# Side-chain swaps in an antibody Fv against a bacteriocin immunity protein

The target is a bacteriocin immunity protein from Lewinellaceae.

Target sequence, possibly one domain of the protein: MSINEILQAQFLEVVENQLRMDDPAETRLTLERLEQAGYSRQDSKKMISACVAVAIADTLSSNEPFDEARYIKNLNRLPDLPE

Starting Fv, numbered sequentially along each chain: VH: QVQLVQSGAEVKKPGASVKVSCKASGFTFTSYYIHWVRQAPGQRLEWMGWIKPSSGKTIYDAKFQGRVTITRDTSASTAYMELSSLRSEDTAVYYCARSYNGILIFDVWGQGTLVTVSS VL: DIVMTQSPDSLAVSLGERATINCKSSQSFSPDDGESISVAWYQQKPGQPPKLLIYWNVFRYSGVPDRFSGSGSGTDFTLTISSLQAEDVAVYYCKQNSPGNTFGGGTKVEIK

In silico complex, binder last:
Amino acid sequence: MSINEILQAQFLEVVENQLRMDDPAETRLTLERLEQAGYSRQDSKKMISACVAVAIADTLSSNEPFDEARYIKNLNRLPDLPE
Amino acid sequence: QVQLVQSGAEVKKPGASVKVSCKASGFTFTSYYIHWVRQAPGQRLEWMGWIKPSSGKTIYDAKFQGRVTITRDTSASTAYMELSSLRSEDTAVYYCARSYNGILIFDVWGQGTLVTVSS
Amino acid sequence: DIVMTQSPDSLAVSLGERATINCKSSQSFSPDDGESISVAWYQQKPGQPPKLLIYWNVFRYSGVPDRFSGSGSGTDFTLTISSLQAEDVAVYYCKQNSPGNTFGGGTKVEIK
């Protein structure tokens, strides 16, 4: 498994943790919205995980906090790609 | 210096309550989660719960639900853990630790606070 | 609830030799959406708080010597110290990285 594949799996773990903790609530609301729009649960979680990847770009490598405001903004844009 | 600094050791009688503080410095307190973890002598680490300082939201482990209260004061960059109805089995070192949103990895820990419960 | 079981409870290893610590979770990752359970590894010396060594199974935390490595997936995870040093005498804990935050029972590593 490549480093990128490992990281993608960990970004999905972050989405699952957010859903189990229901925090931020926007992750659950976005998942529901995407499913109602016809996307599978798996594809919806993958799209959300891309927003996680963008939000934590500097977190573990440079001690920057998780950028929750950017994360929520990108969730609202899905299925458009995060910025 | 990113750090968490806890209040000093406490000695309590059974039935009392204890409140431990955990002051953050060197990072933005409201951008992280604060967890509480305890360790009885010679025992494993035991997670108690967390607080999201920005909102005050808490989640507690089922074992401590009803006895633990985690709070924060954002103006002081400080989290608090209060444990009530103390028993001798609650004798432990109590740690605070930080994590990121959904990334449940504890990268910074407080020095620990020994709480001794004895009759 | 996920139970994290470590083995062995204690381990004596000669200086410069390999130490291997195992951690097993009671549940595997759910197969229906590619979820995984990851672990972190912590080192605790007497009178000190735990210190993060390895996160997400395999990634070494900043400042951790490269003799420490993590491996495993599914329910089985391993911490390896490739060449044990005197300063590595400690208790090592695994922790699952999901909301229950369950720690293993610890493995005490000593010089033989």

All structures and outcomes here are computational predictions, not experimental measurements.

## Trial 1

The starting design, the first template, receives heavy-chain Y33→E + L104→I. Y33 hydrogen-bonds to target D23, and L104 rests against target N17 and M21.

The variant scores below the template and is dropped. I104 keeps the leucine's partners, but E33 replaces the hydrogen bond with a negative charge beside target D23. Repulsion between the carboxylates is the likely cost.

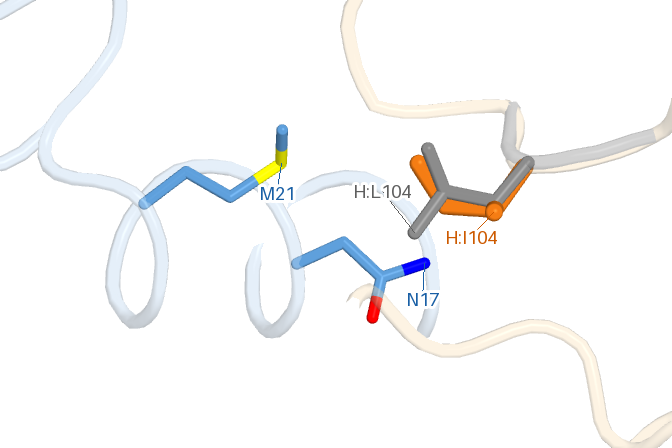
Heavy-chain L104→I beside target N17 and M21, with the old side chain gray, the new one orange and target residues blue. Here and below, any dashes link polar atoms that lie close in one sampled model; a bond that most other predictions lack is treated as absent in the text.

## Trial 2

Heavy-chain N101→Q + light-chain S98→R alters CDR-H3 and CDR-L3. N101 hydrogen-bonds to target Q18 and E68 and contacts F66, while S98 only grazes target N17 and R20.

The pair is predicted to boost binding and enters the template. Q101 hydrogen-bonds to target D23 and E68 and lies against P24, F66 and E68. R98 forms a salt bridge with target E13. The longer amide's reach, the added charge pairing or both may account for the gain.

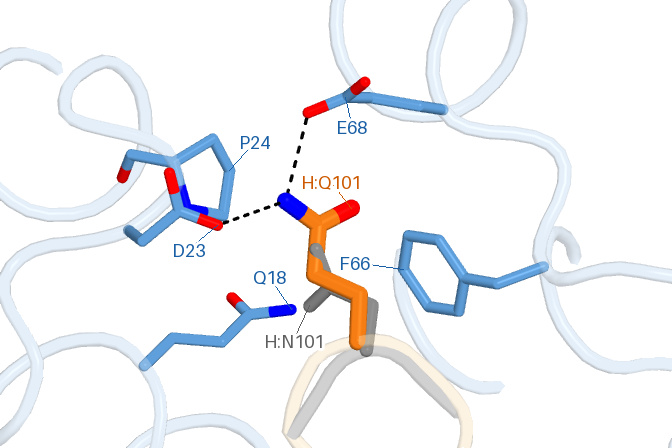
Heavy-chain N101→Q among target Q18, D23, P24, F66 and E68.

## Trial 3

Heavy-chain Q101→N + light-chain P99→V restores the shorter amide and replaces a proline lying against target R20 and M21. Q101 engages target D23, P24, F66 and E68.

Predicted binding diminishes, so the template stands. N101 bonds to target Q18 and still touches F66, but loses D23, P24 and E68. V99 contacts target N17 and R20, with a backbone hydrogen bond to N17, but leaves M21. This fits a preference for glutamine's reach, although losing the rigid proline may also matter.

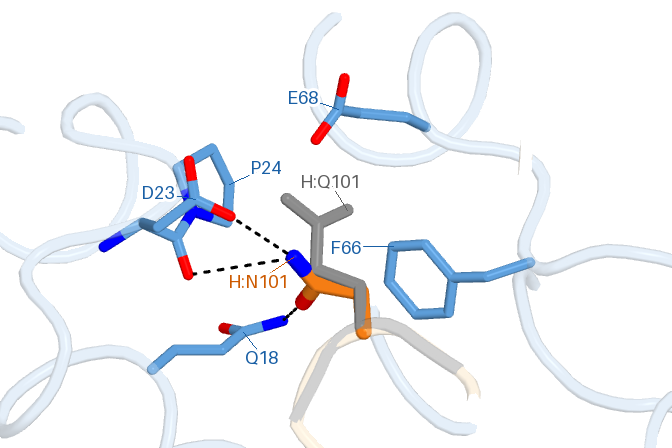
Heavy-chain Q101→N with target Q18, D23, P24, F66 and E68.

## Trial 4

The swaps are heavy-chain K57→V + light-chain F59→Y. K57 hydrogen-bonds to the backbone of target M21 and D22, and F59 covers target I3, I6 and L7.

This design scores far below the template and is discarded. V57 has no lasting target contact, and Y59 retains only target L7. Valine cannot donate the lysine's hydrogen bonds, and tyrosine's hydroxyl may suit the nonpolar patch poorly, so either swap could be responsible.

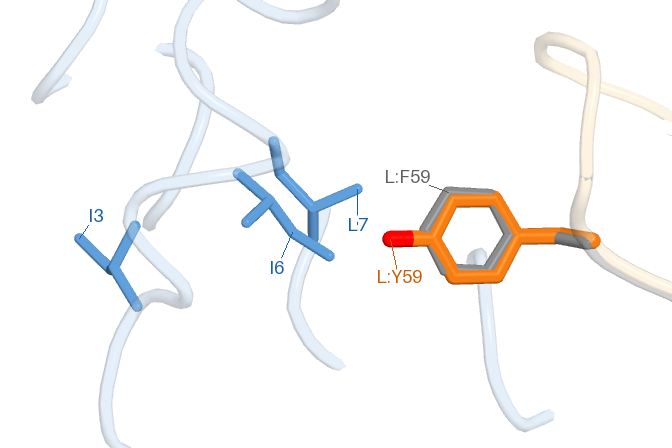
Light-chain F59→Y beside target I3, I6 and L7.

## Trial 5

Heavy-chain Y32→A + light-chain I37→V shortens two side chains. Y32 leans on target P65, whereas I37 just brushes target E13.

The pair is predicted to be harmless but brings no gain and is not kept. A32 loses the proline contact, V37 remains marginal, and light-chain R98 loses its salt bridge to target E13. Neither the aromatic contact nor that bridge appears essential.

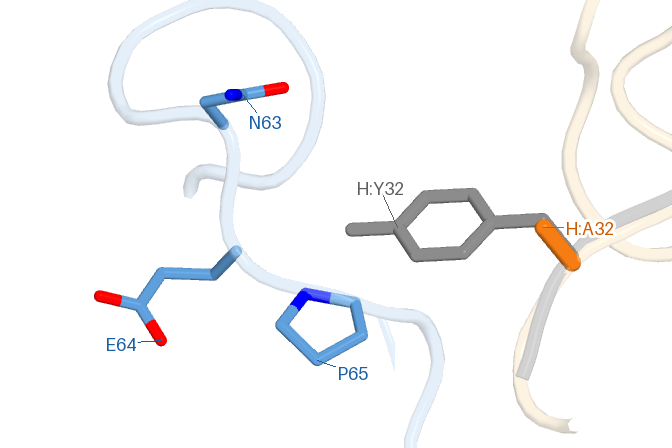
Heavy-chain Y32→A near target N63, E64 and P65.

## Trial 6

Heavy-chain S55→T + light-chain G100→S changes two residues with no persistent target contact.

The variant scores above the template and replaces it. The new residues also stay clear of the target. Elsewhere, heavy-chain Y100 gains a hydrogen bond to the backbone of target T59, heavy-chain Q101 loses its bond to target D23 and its contact with P24, and heavy-chain I103 leaves target V14. Altered loop conformations could be involved, but the contacts do not explain the gain.

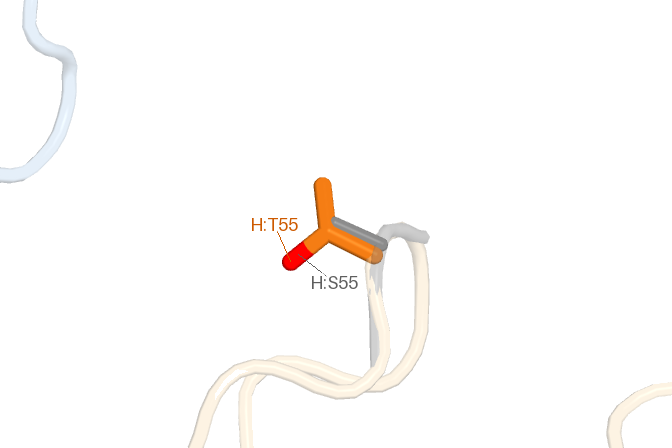
Heavy-chain S55→T, with no target residue close enough to draw.

## Trial 7

In heavy-chain I105→T + light-chain N101→F, the old isoleucine skims target L60 and the old asparagine has no stable target partner.

These swaps are predicted to be helpful, and both join the template. Neither new side chain engages the target steadily. Heavy-chain Y100 moves its hydrogen bond from the backbone of target T59 to that of N63 and leaves L60. Heavy-chain R98 loses its bond to target N63, while heavy-chain W50 gains contact with target D23. The benefit is probably indirect, perhaps through the seating of CDR-H3.

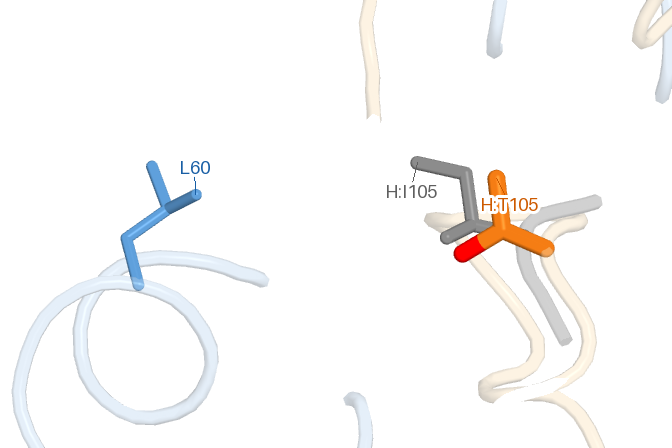
Heavy-chain I105→T near target L60.

## Trial 8

Light-chain F59→S + P99→S replaces two nonpolar rings. F59 sits on target I6 and L7, and P99 on target N17 and M21.

Predicted binding diminishes sharply, and the template is retained. S59 makes no lasting contact, and S99 keeps only target M21. Light-chain W56 and V58 also lose target L7 and I6, respectively, and light-chain S38 loses its bond to target Q10. Uncovering the hydrophobic patch is a plausible cause, though a looser CDR-L3 could contribute.

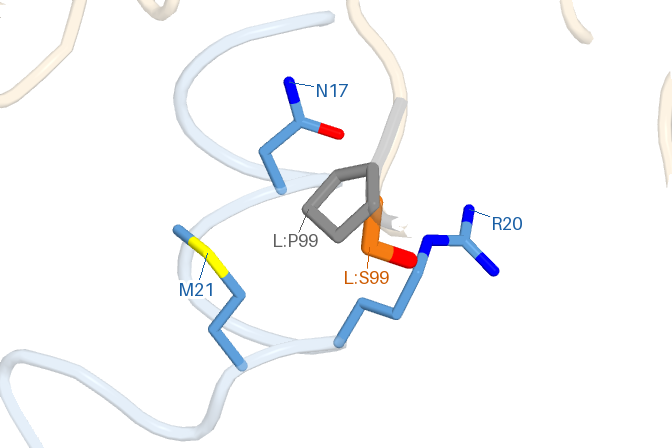
Light-chain P99→S with target N17, R20 and M21.

## Trial 9

Heavy-chain Y33→M + G102→M introduces two methionines. Y33 contacts target M21 and bonds to D23, while G102 lies at the edge of contact with target V14, I56 and F66.

The pair is predicted to be very harmful and is rejected. M33 scarcely reaches target D23. M102 nestles among target V14, V52, A55, I56, F66 and Y71, but heavy-chain Y100 loses target N63 and E64. The added packing apparently cannot offset the missing tyrosine, a displaced CDR-H3 or both.

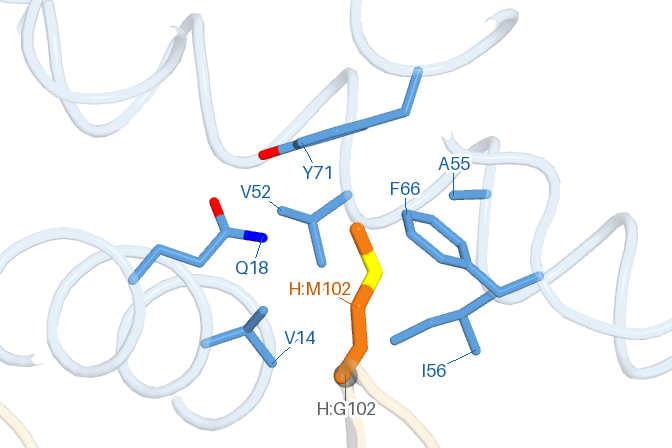
Heavy-chain G102→M among target V14, Q18, V52, A55, I56, F66 and Y71.

## Trial 10

Light-chain G34→K + S62→Y enlarges two peripheral residues. G34 lightly touches target L12 and E16, as S62 does target N63.

The variant scores about level with the template, which stays. K34 finds no steady partner, and Y62 remains marginal. Light-chain D32 loses its backbone bond to target Q42. Light-chain E35 loses both its salt bridge to target R20 and its proximity to the like-charged E16, changes that may offset each other.

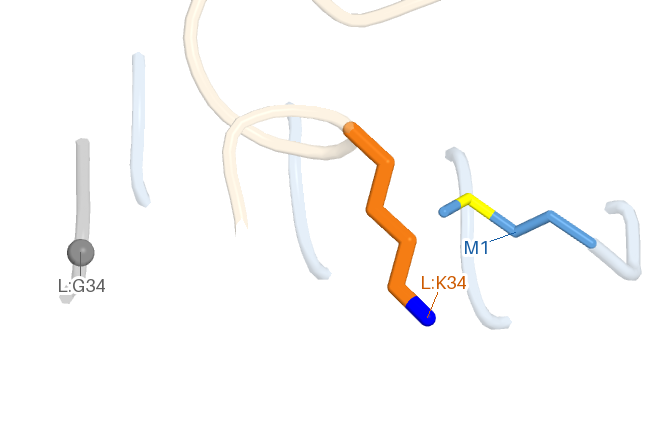
Light-chain G34→K near target M1, with the old binder superimposed on the new pose.

## Trial 11

Light-chain G34→Q + I37→K acts within CDR-L1, where G34 brushes target L12 and E16 and I37 brushes target E13.

Predicted binding is essentially unchanged, and neither swap is carried forward. Q34 makes no stable contact, and K37 only grazes target Q10. Light-chain D32 and E35 lose the same interactions as in trial 10, suggesting that this stretch contributes little overall.

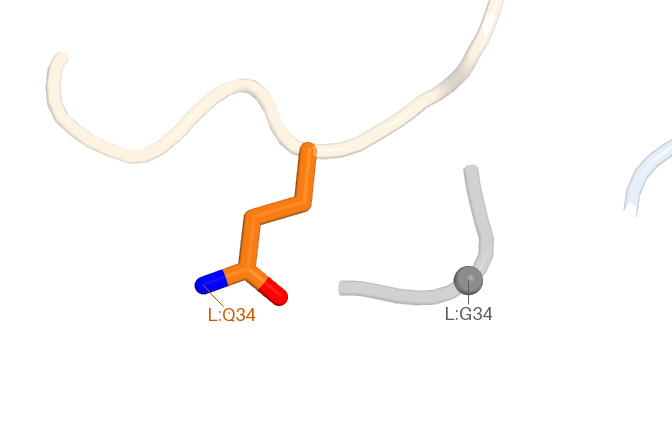
Light-chain G34→Q, with the old binder superimposed on the new pose and no target residue within drawing range.

## Trial 12

Light-chain D32→P + S36→P places prolines in the same loop. The D32 backbone hydrogen-bonds to target Q42, and S36 bonds to the backbone of target A9.

The change is predicted to be harmless, and the template remains as it is. Both bonds disappear, leaving P32 in faint contact with target Q42 and P36 with target E13. Such peripheral bonds may be worth little because water can replace them.

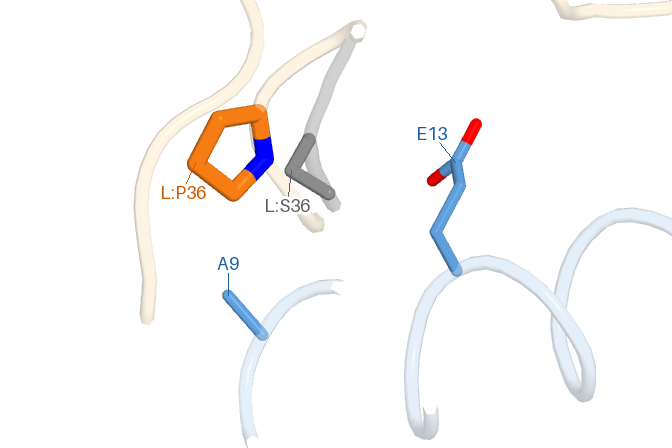
Light-chain S36→P beside target A9 and E13.

## Trial 13

Heavy-chain Y33→K + light-chain G34→S replaces the tyrosine engaging target M21 and D23 and the glycine skirting target L12 and E16.

The result scores below the template and is set aside. K33 forms a salt bridge with target D23, and S34 stays marginal. However, heavy-chain positions 33 and 104 both lose target M21, and heavy-chain I103 loses target T59. A complementary charge seems not to replace tyrosine's combination of packing and hydrogen bonding, consistent with the glutamate and methionine variants.

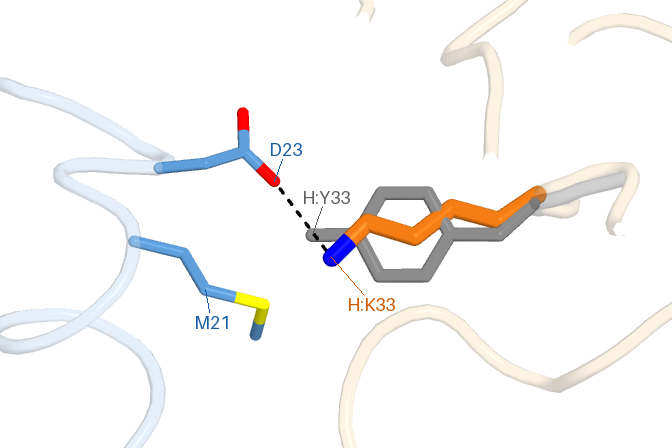
Heavy-chain Y33→K with target M21 and D23.

## Trial 14

The swaps are light-chain F59→V + N97→Y. F59 lies on target I6 and L7, and the N97 backbone hydrogen-bonds to target N17.

Together they are predicted to diminish binding and are not adopted. Y97 preserves the backbone bond, but V59 loses the hydrophobic patch. Valine is probably too short despite being nonpolar. The bulkier Y97 could also disturb its neighbors, as light-chain S38 loses its backbone bond to target E13.

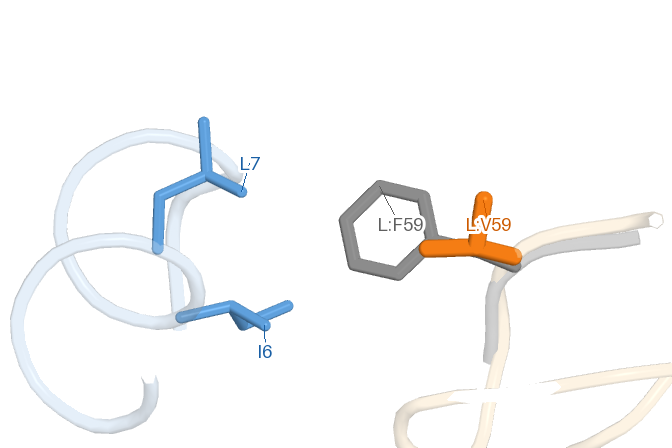
Light-chain F59→V beside target I6 and L7.

## Trial 15

Light-chain D32→N + S36→Y revisits the residues that hydrogen-bond to target Q42 and A9, respectively.

The variant scores about the same as the template and does not replace it. N32 has no lasting contact, and Y36 rests on target M1. Light-chain E35 loses its charge interactions, and light-chain S38 its backbone bond to target E13. Again, this part of CDR-L1 appears to rearrange at little cost.

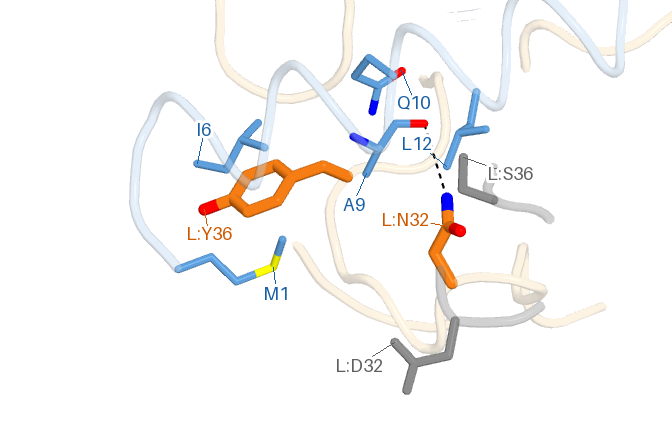
Light-chain D32→N + S36→Y with target M1, I6, A9, Q10 and L12, the old binder superimposed on the new pose.

## Trial 16

In heavy-chain S31→K + I59→L, the old serine contacts target P65 and the old isoleucine target M21.

The pair is predicted to be neutral, leaving the template in place. K31 and L59 keep the same partners. Leucine presumably supplies a similar nonpolar surface, and lysine's aliphatic stem may serve against the proline.

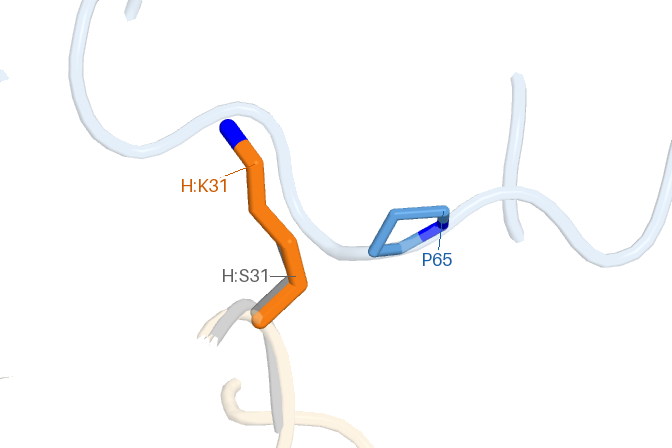
Heavy-chain S31→K beside target P65.

## Final design and predicted preferences

The best design is the template from trial 7, which scores far above the start and has a confidently predicted interface. It carries heavy-chain S55→T + N101→Q + I105→T and light-chain S98→R + G100→S + N101→F.

Final sequence: VH: QVQLVQSGAEVKKPGASVKVSCKASGFTFTSYYIHWVRQAPGQRLEWMGWIKPSTGKTIYDAKFQGRVTITRDTSASTAYMELSSLRSEDTAVYYCARSYQGILTFDVWGQGTLVTVSS VL: DIVMTQSPDSLAVSLGERATINCKSSQSFSPDDGESISVAWYQQKPGQPPKLLIYWNVFRYSGVPDRFSGSGSGTDFTLTISSLQAEDVAVYYCKQNRPSFTFGGGTKVEIK

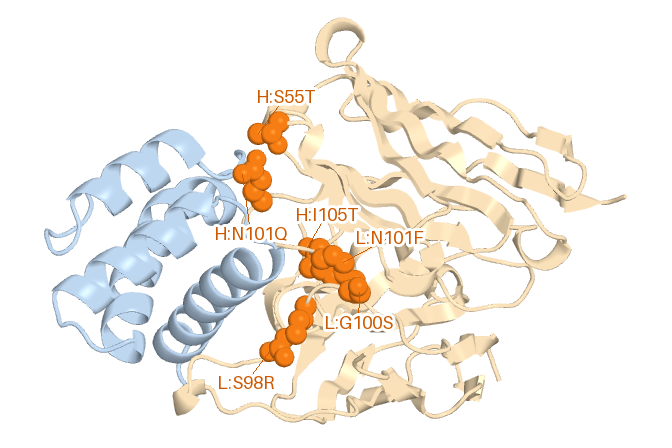
The final complex, with the target pale blue, the binder pale orange and side chains that differ from the start as orange spheres.

Because every trial pairs two swaps, preferences at single positions are inferences. Around target M21, D22, D23 and E68, the predictions favor nonpolar packing combined with hydrogen-bond donors: heavy-chain Y33 and W50 supply rings, K52 and K57 positive charges, and Q101 a long amide. Heavy-chain L104 and light-chain P99 cover target N17 and M21, and light-chain S38 bonds to target Q10 and E13.

On the hydrophobic surface of target I6, L7, I56 and L60, the predictions favor aromatic light-chain F59 and W56, joined by aliphatic heavy-chain I103. Heavy-chain Y100 spans target T59 and N63 to P65. Loop residues outside direct contact can also improve predicted binding, whereas the swaps at light-chain 32, 34, 36 and 37 show no benefit.

The predictions disfavor designs that replace heavy-chain Y33 or light-chain F59, even with a complementary charge or a similar ring. Removing heavy-chain K57 or light-chain P99, or enlarging heavy-chain G102, also appears best avoided, although the accompanying swaps may explain those losses.